A binder for this site has to cover a mostly β-strand surface where nonpolar and aromatic side chains lie among arginines, lysines, glutamates and threonines. Burying the greasy parts is favorable, but polar groups that lose their water need new partners. The target is a protein, or possibly one domain of a protein, encoded in genome segment 7/17 of Photorhabdus luminescens subsp. laumondii TTO1.

Target sequence: MCTHLYRRGLMYYFRRRIPADLVQVCSKSEIVQSLKTTNRVEALIRLRQLDVNLDLKFAEMRLG

The starting design is an 84-residue minibinder that meets the target with two helices and the loop that follows them.

Starting sequence: MKIMKRIIKRMIRITDDIMAILHVMMKAYEADPEASGLSEEDYKLAKRMFKIADKLHDELMNMLEEMGDFDLAFLFGEDEEDDQ

Structure prediction before any mutation:
Amino acid sequence: MCTHLYRRGLMYYFRRRIPADLVQVCSKSEIVQSLKTTNRVEALIRLRQLDVNLDLKFAEMRLG
Amino acid sequence: MKIMKRIIKRMIRITDDIMAILHVMMKAYEADPEASGLSEEDYKLAKRMFKIADKLHDELMNMLEEMGDFDLAFLFGEDEEDDQ
Repeated sequence: MCTHLYRRGLMYYFRRRIPADLVQVCSKSEIVQSLKTTNRVEALIRLRQLDVNLDLKFAEMRLG
Repeated sequence: MKIMKRIIKRMIRITDDIMAILHVMMKAYEADPEASGLSEEDYKLAKRMFKIADKLHDELMNMLEEMGDFDLAFLFGEDEEDDQ
């Protein structure tokens, strides 16, 4: 399960599209962030934390 | 200014490569210090250098975003061939 996991050289990146209804609020169409690791297992742990945090942030923006 | 965006993008790629090299070294030491070829002092220095490069990478990404450039394809263009 590697959704949103990307690699540039040896470093892992998180990359996720912003939902269409929130693109105007965020002023961008995607979130790209270095996971700051060359280790895939560590990257996946950090990726899951980012995914959950973004789900919560998107939910907060909609309740606003 | 188009030139400054190109320089910042280049610097982002450079700092990413620096972080990758340092992180590989750090992980090798953590897994087996004696096999790594690194002293404890080398490991501490690598961690310090990684932290500095990490901060610079974050600031460069922030600068690019502040300039309104959200085209991040330059990060992944060279990596499209790694699935072969």

All structures and outcomes here are computed rather than measured, and real binding may differ. Each mutant is made from, and compared with, the working design, meaning the best design up to that point.

## Mutant 1: Asp82

On this prediction, changing aspartate 82 to serine would make binding about the same. The position lies in the loop near the binder's C-terminus, and neither side chain keeps up a contact with the target. The starting design remains the working design.

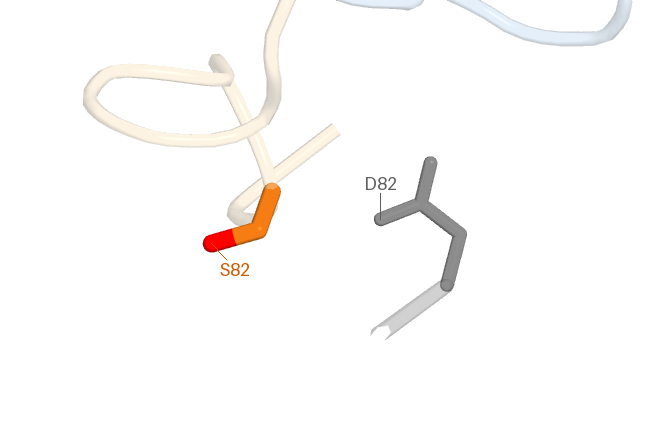
Aspartate 82 to serine, with the old binder overlaid on the new pose, the old side chain gray and the new one orange; target residues, blue in close-ups, are too distant to appear here. Dashes in these pictures mark polar contacts in a single prediction; the text goes by what most predictions agree on, which may be fewer bonds.

## Mutant 2: Asp82

The binder with aspartate 82 changed to tyrosine is predicted to match the working design. Even a large aromatic ring finds no lasting partner, which suggests that this position lies outside the interface. Asp82 stays.

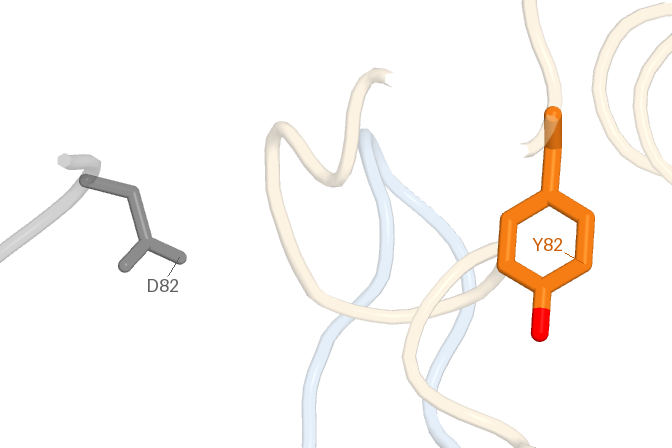
Aspartate 82 to tyrosine, with the old binder overlaid on the new pose and no target residue near enough to draw.

## Mutant 3: Phe70

If phenylalanine 70 is changed to asparagine, the expected verdict for binding is little or no change. In the binder's loop, Phe70 rests against target Lys28. Asparagine keeps that contact and adds a hydrogen bond to the backbone of target Ser27, perhaps trading nonpolar surface for a polar interaction of similar worth. The substitution is not carried forward.

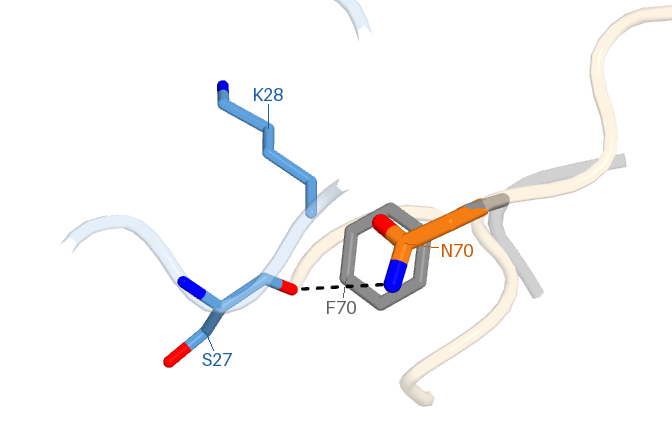
Phenylalanine 70 to asparagine, beside target Ser27 and Lys28.

## Mutant 4: Asp17

With aspartate 17 changed to proline, predicted binding goes down. Asp17, in the binder's first helix, forms a salt bridge with target Arg8, while the mutant cannot be placed reliably on the target. Proline removes both the charge and a backbone NH that a helix normally uses, so either loss could be responsible. Asp17 is retained.

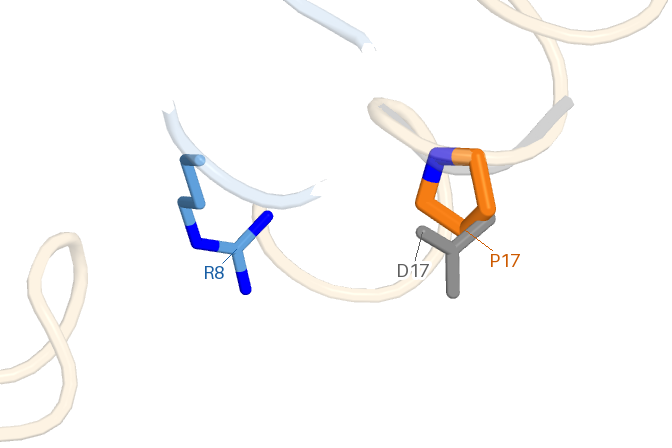
Aspartate 17 to proline, beside target Arg8.

## Mutant 5: His23

By this calculation, changing histidine 23 to serine would make binding weaker. From the first helix, His23 lies against target Thr37 and Thr38 and hydrogen-bonds to both the backbone and the side chain of Thr38. The mutant's placement is uncertain. Serine can also form hydrogen bonds, but it may be too short to make these ones. The working design is unchanged.

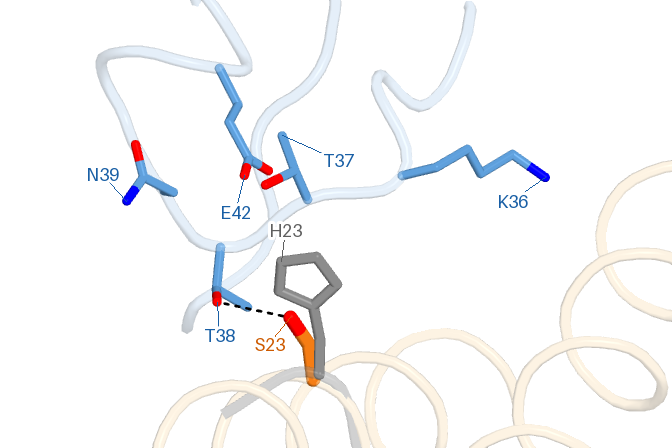
Histidine 23 to serine, with target Lys36, Thr37, Thr38, Asn39 and Glu42.

## Mutant 6: Ala20

The binder with alanine 20 changed to phenylalanine is predicted to underperform the working design by a wide margin. The methyl group of Ala20, on the first helix, sits against target Leu10 and Met11. No dependable arrangement emerges for the mutant, plausibly because the helix runs too close to the target to leave room for a ring. Ala20 stays.

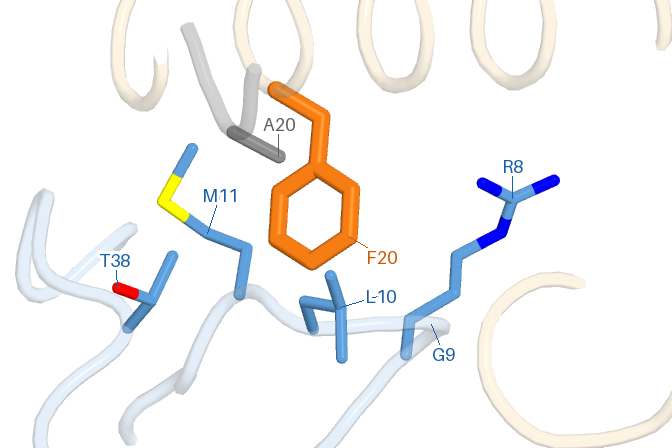
Alanine 20 to phenylalanine, with target Arg8, Gly9, Leu10, Met11 and Thr38.

## Mutant 7: Leu75

If leucine 75 is changed to glutamine, binding is expected to be impaired. Leu75, in the binder's loop, leans on target Tyr13, and with glutamine it is unclear how the binder would sit. A polar amide is probably a poor replacement for hydrocarbon against this aromatic side chain. Leucine is kept.

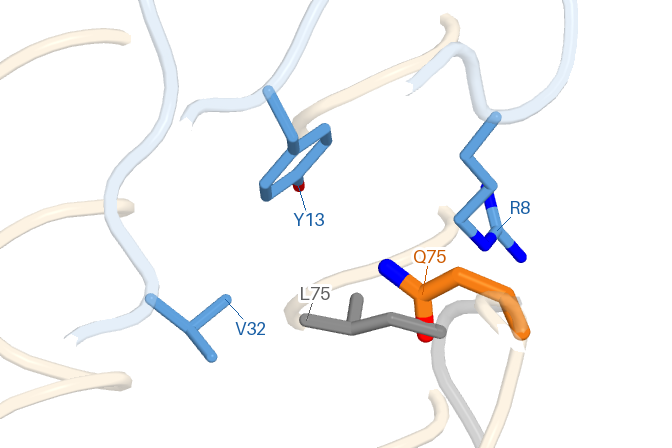
Leucine 75 to glutamine, with target Arg8, Tyr13 and Val32.

## Mutant 8: Leu72

With leucine 72 changed to tyrosine, computed binding goes up. At this loop position leucine touches only target Val32, whereas tyrosine lies against both Val32 and Glu30. The broader ring may help by covering more of the target's strand. This mutant becomes the working design.

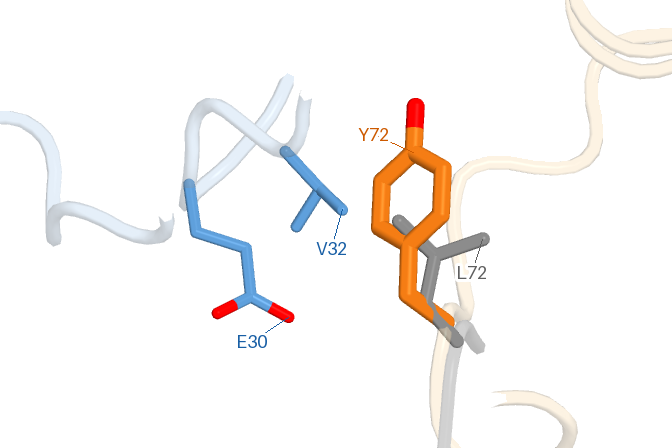
Leucine 72 to tyrosine, beside target Glu30 and Val32.

## Mutant 9: Tyr72

On this prediction, changing tyrosine 72 to alanine would make little difference to binding. Alanine keeps the contact with target Val32 and loses the one with Glu30. Elsewhere in the loop, binder Phe70 moves from target Lys28 to Val32, and binder Phe76 picks up target Arg7 and Arg8. These shifts may make up for the missing ring, so size alone does not explain this position. Tyr72 remains in the working design.

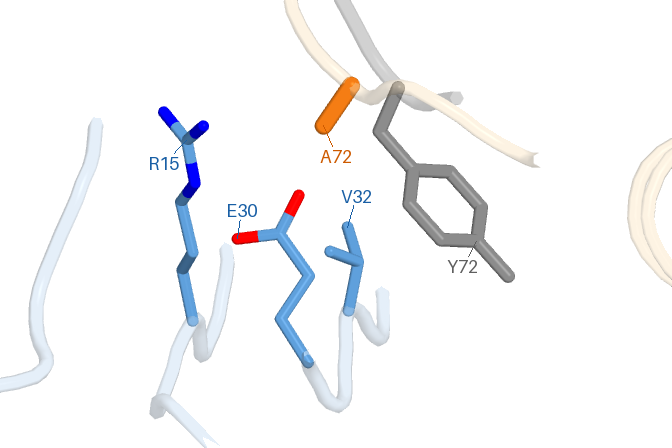
Tyrosine 72 to alanine, with target Arg15, Glu30 and Val32.

## Mutant 10: Phe76

The binder with phenylalanine 76 changed to alanine falls far short of the working design in predicted binding. Phe76 reaches from the loop to settle among target Tyr6, Tyr13, Arg15 and Val32. A methyl group cannot fill that space, and the mutant has no well-defined position on the target. The ring probably anchors the loop, and it is kept.

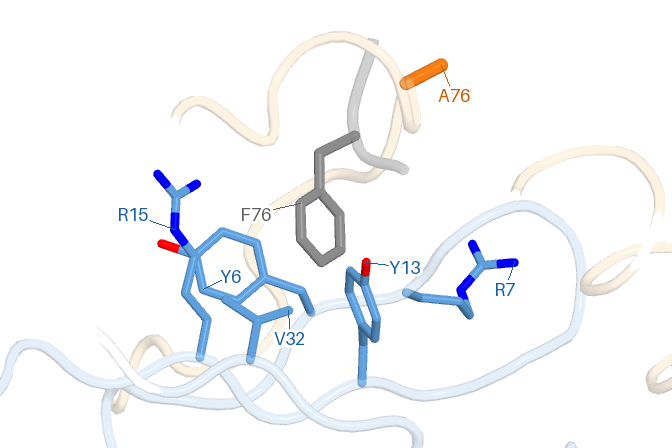
Phenylalanine 76 to alanine, with target Tyr6, Arg7, Tyr13, Arg15 and Val32.

## Mutant 11: Tyr72

If tyrosine 72 is changed to tryptophan, the predicted verdict for binding is improvement. Tryptophan meets the same target residues, Glu30 and Val32, while binder Phe70 lets go of target Lys28. No new partner explains the gain. The indole may fit this patch especially well, although alanine's tie with tyrosine argues against a simple trend with size. Trp72 enters the working design.

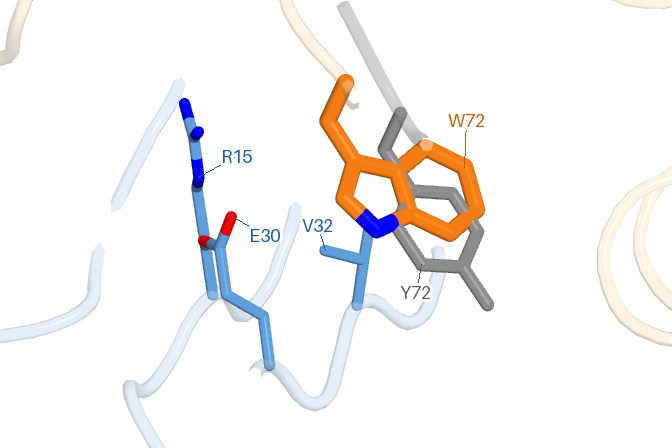
Tyrosine 72 to tryptophan, with target Arg15, Glu30 and Val32.

## Mutant 12: Asp16

With aspartate 16 changed to isoleucine, modelled binding drops sharply. Asp16, on the first helix, fits against target Arg8, Met11 and Tyr13, making a salt bridge to Arg8 and a hydrogen bond to Tyr13. Isoleucine touches the same residues but makes neither polar interaction.

Target Arg8 also loses its salt bridge with binder Asp17, its backbone hydrogen bond with binder Arg13 and its packing against binder Leu75. It gains backbone hydrogen bonds with binder Phe74 and Leu75, which evidently do not compensate. Asp16 appears to organize the network around this arginine, and it stays.

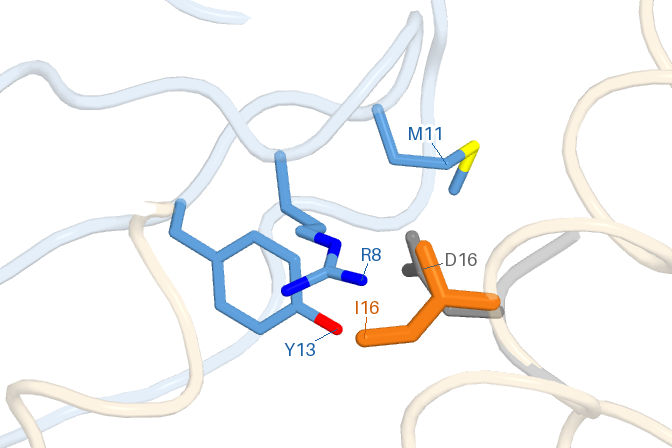
Aspartate 16 to isoleucine, with target Arg8, Met11 and Tyr13.

## Mutant 13: Leu75

As modelled, changing leucine 75 to phenylalanine would make binding weaker. In the working design Leu75 touches target Arg8 and Tyr13, and phenylalanine does the same. Binder Phe70 and Phe76 even gain contacts, with target Lys28 and Arg8 respectively, so the contacts do not explain the loss. Taken with the glutamine result, it suggests that both the shape and the nonpolar character of leucine matter. Leu75 is retained.

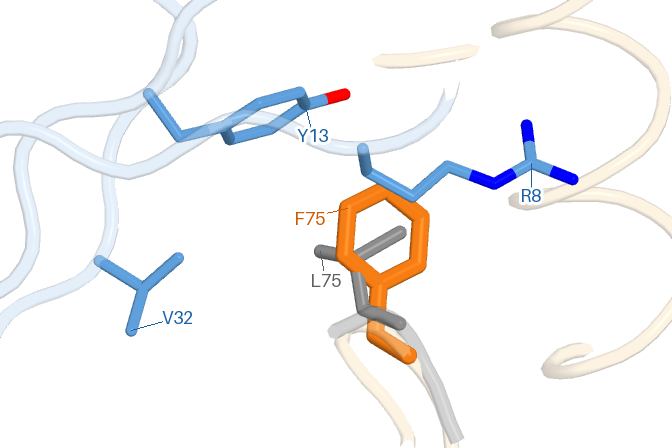
Leucine 75 to phenylalanine, with target Arg8, Tyr13 and Val32.

## Mutant 14: Arg13

The binder with arginine 13 changed to glutamate is expected to bind about as well as the working design. Binder Arg13, on the first helix, puts a positive charge near target Arg8. Glutamate removes that like-charge pairing but forms no salt bridge. Both residues touch Arg8 and share a backbone hydrogen bond with it, which may be why the charge matters little. Arg13 stays.

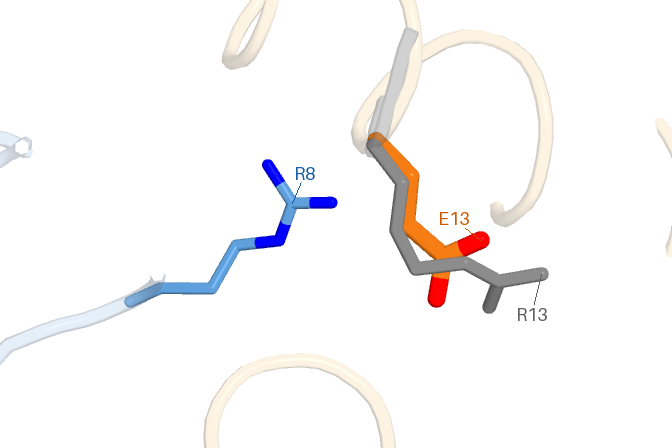
Arginine 13 to glutamate, beside target Arg8.

## Mutant 15: Lys27

If lysine 27 is changed to isoleucine, binding is predicted to be essentially unchanged. Lys27, also on the first helix, forms a salt bridge with target Glu42, whereas isoleucine only grazes target Thr38. The bridge seems to add little, as is common when water competes for both charges. The substitution is set aside.

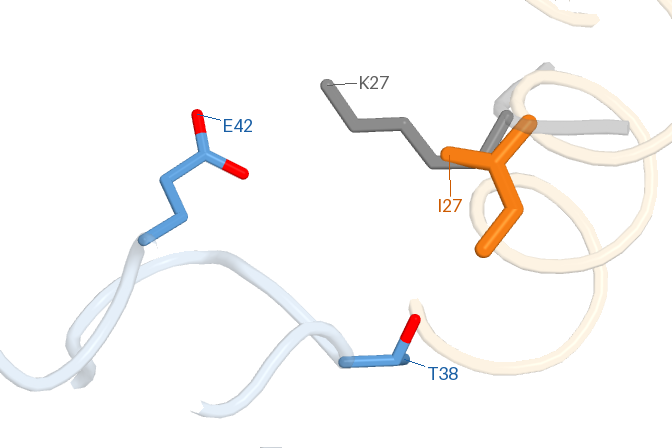
Lysine 27 to isoleucine, with target Thr38 and Glu42.

## Mutant 16: His23

With histidine 23 changed to phenylalanine, predicted binding goes down. The new ring still lies against target Thr37 and Thr38, and binder Met19 gains a contact with target Lys36, but the hydrogen bonds to Thr38 are gone. Together with serine, this points to a need for a polar group with enough reach. Phenylalanine is not adopted.

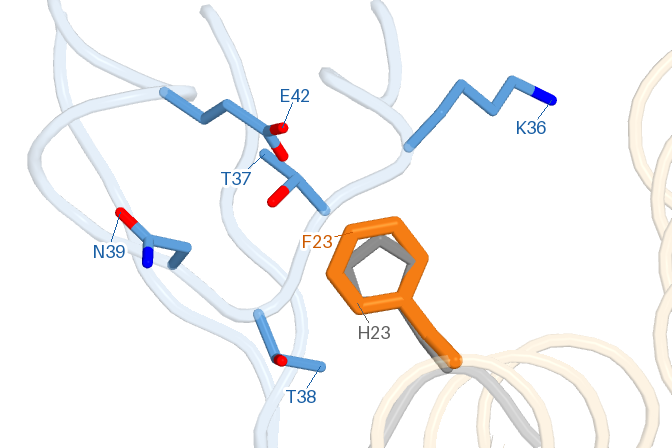
Histidine 23 to phenylalanine, with target Lys36, Thr37, Thr38, Asn39 and Glu42.

## Mutant 17: Asp54

On this prediction, changing aspartate 54 to leucine would weaken binding. Asp54, on the binder's second helix, lies along target Lys36 and pairs with its charge. Leucine keeps only the packing. Binder Asp58 also loses its salt bridge to Lys36, while binder Phe76 gains a contact with target Arg8. Depriving the lysine of both acidic partners is a plausible cause. Asp54 stays.

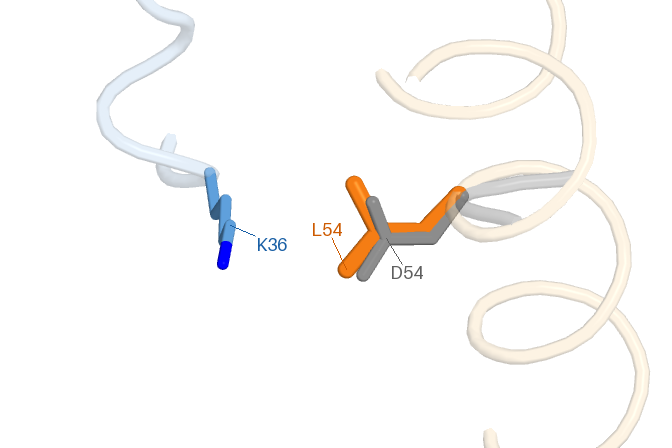
Aspartate 54 to leucine, beside target Lys36.

## Mutant 18: Asp54

The binder with aspartate 54 changed to isoleucine roughly matches the working design in computed binding. Isoleucine likewise touches target Lys36 without a salt bridge, but this time the bridge from binder Asp58 survives. Binder Met19 and Phe76 gain contacts with target Lys36 and Arg8, respectively. The charge at position 54 may be dispensable as long as Asp58 still pairs with the lysine. The working design keeps Asp54.

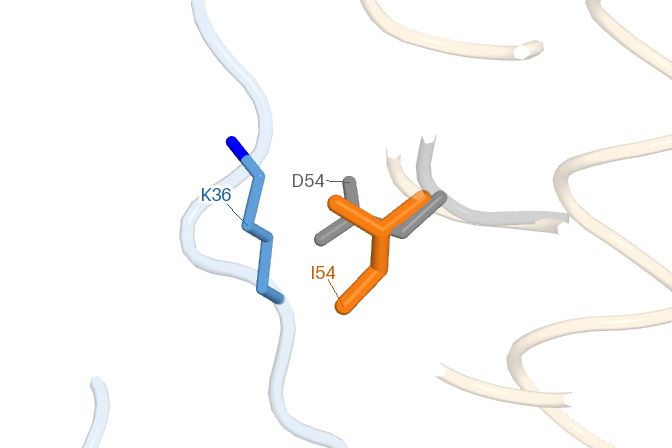
Aspartate 54 to isoleucine, beside target Lys36.

## Mutant 19: His23

If histidine 23 is changed to aspartate, binding is predicted to improve. Aspartate preserves the contacts with target Thr37 and Thr38, including the hydrogen bonds to the backbone and side chain of Thr38, and binder Phe50 now meets target Lys36. A carboxylate may accept these hydrogen bonds better than histidine does, while reaching farther than serine and offering the polarity that phenylalanine lacks. Asp23 is carried forward.

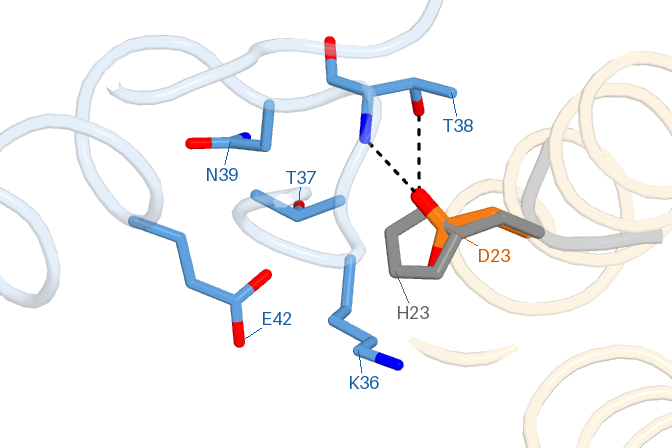
Histidine 23 to aspartate, with target Lys36, Thr37, Thr38, Asn39 and Glu42.

## The final design

The best design overall carries two substitutions, histidine 23 to aspartate and leucine 72 to tryptophan. It is predicted to bind far better than the starting design, and its interface is modelled with confidence.

Final sequence: MKIMKRIIKRMIRITDDIMAILDVMMKAYEADPEASGLSEEDYKLAKRMFKIADKLHDELMNMLEEMGDFDWAFLFGEDEEDDQ

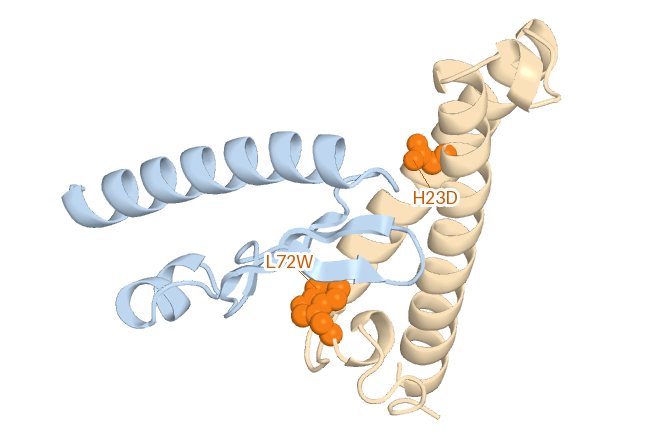
The whole final complex, with the target pale blue, the binder pale orange and the changed side chains, Asp23 and Trp72, as orange spheres.

## What this target wants

On the binder's first helix, the predictions favor well-placed carboxylates around a small residue. Asp16 engages target Arg8 and Tyr13, Asp17 also pairs with Arg8, and Asp23 hydrogen-bonds to target Thr38. Between them, Ala20 fits close to target Met11. On the second helix, it seems best to keep an acidic partner for target Lys36, a role shared by Asp54 and Asp58.

In the binder's loop, the predictions favor nonpolar side chains of particular shapes: Phe76 among target Tyr6, Tyr13, Arg15 and Val32, Leu75 against target Arg8 and Tyr13, and Trp72 over target Glu30 and Val32. Binder positions 13, 27, 70 and 82 tolerate the substitutions tried.

The largest predicted losses come from a nonpolar replacement for Asp16, a bulky ring at position 20 and removal of the ring at position 76. The predictions also advise against proline at 17, serine or phenylalanine at 23, leucine at 54, and glutamine or phenylalanine at 75.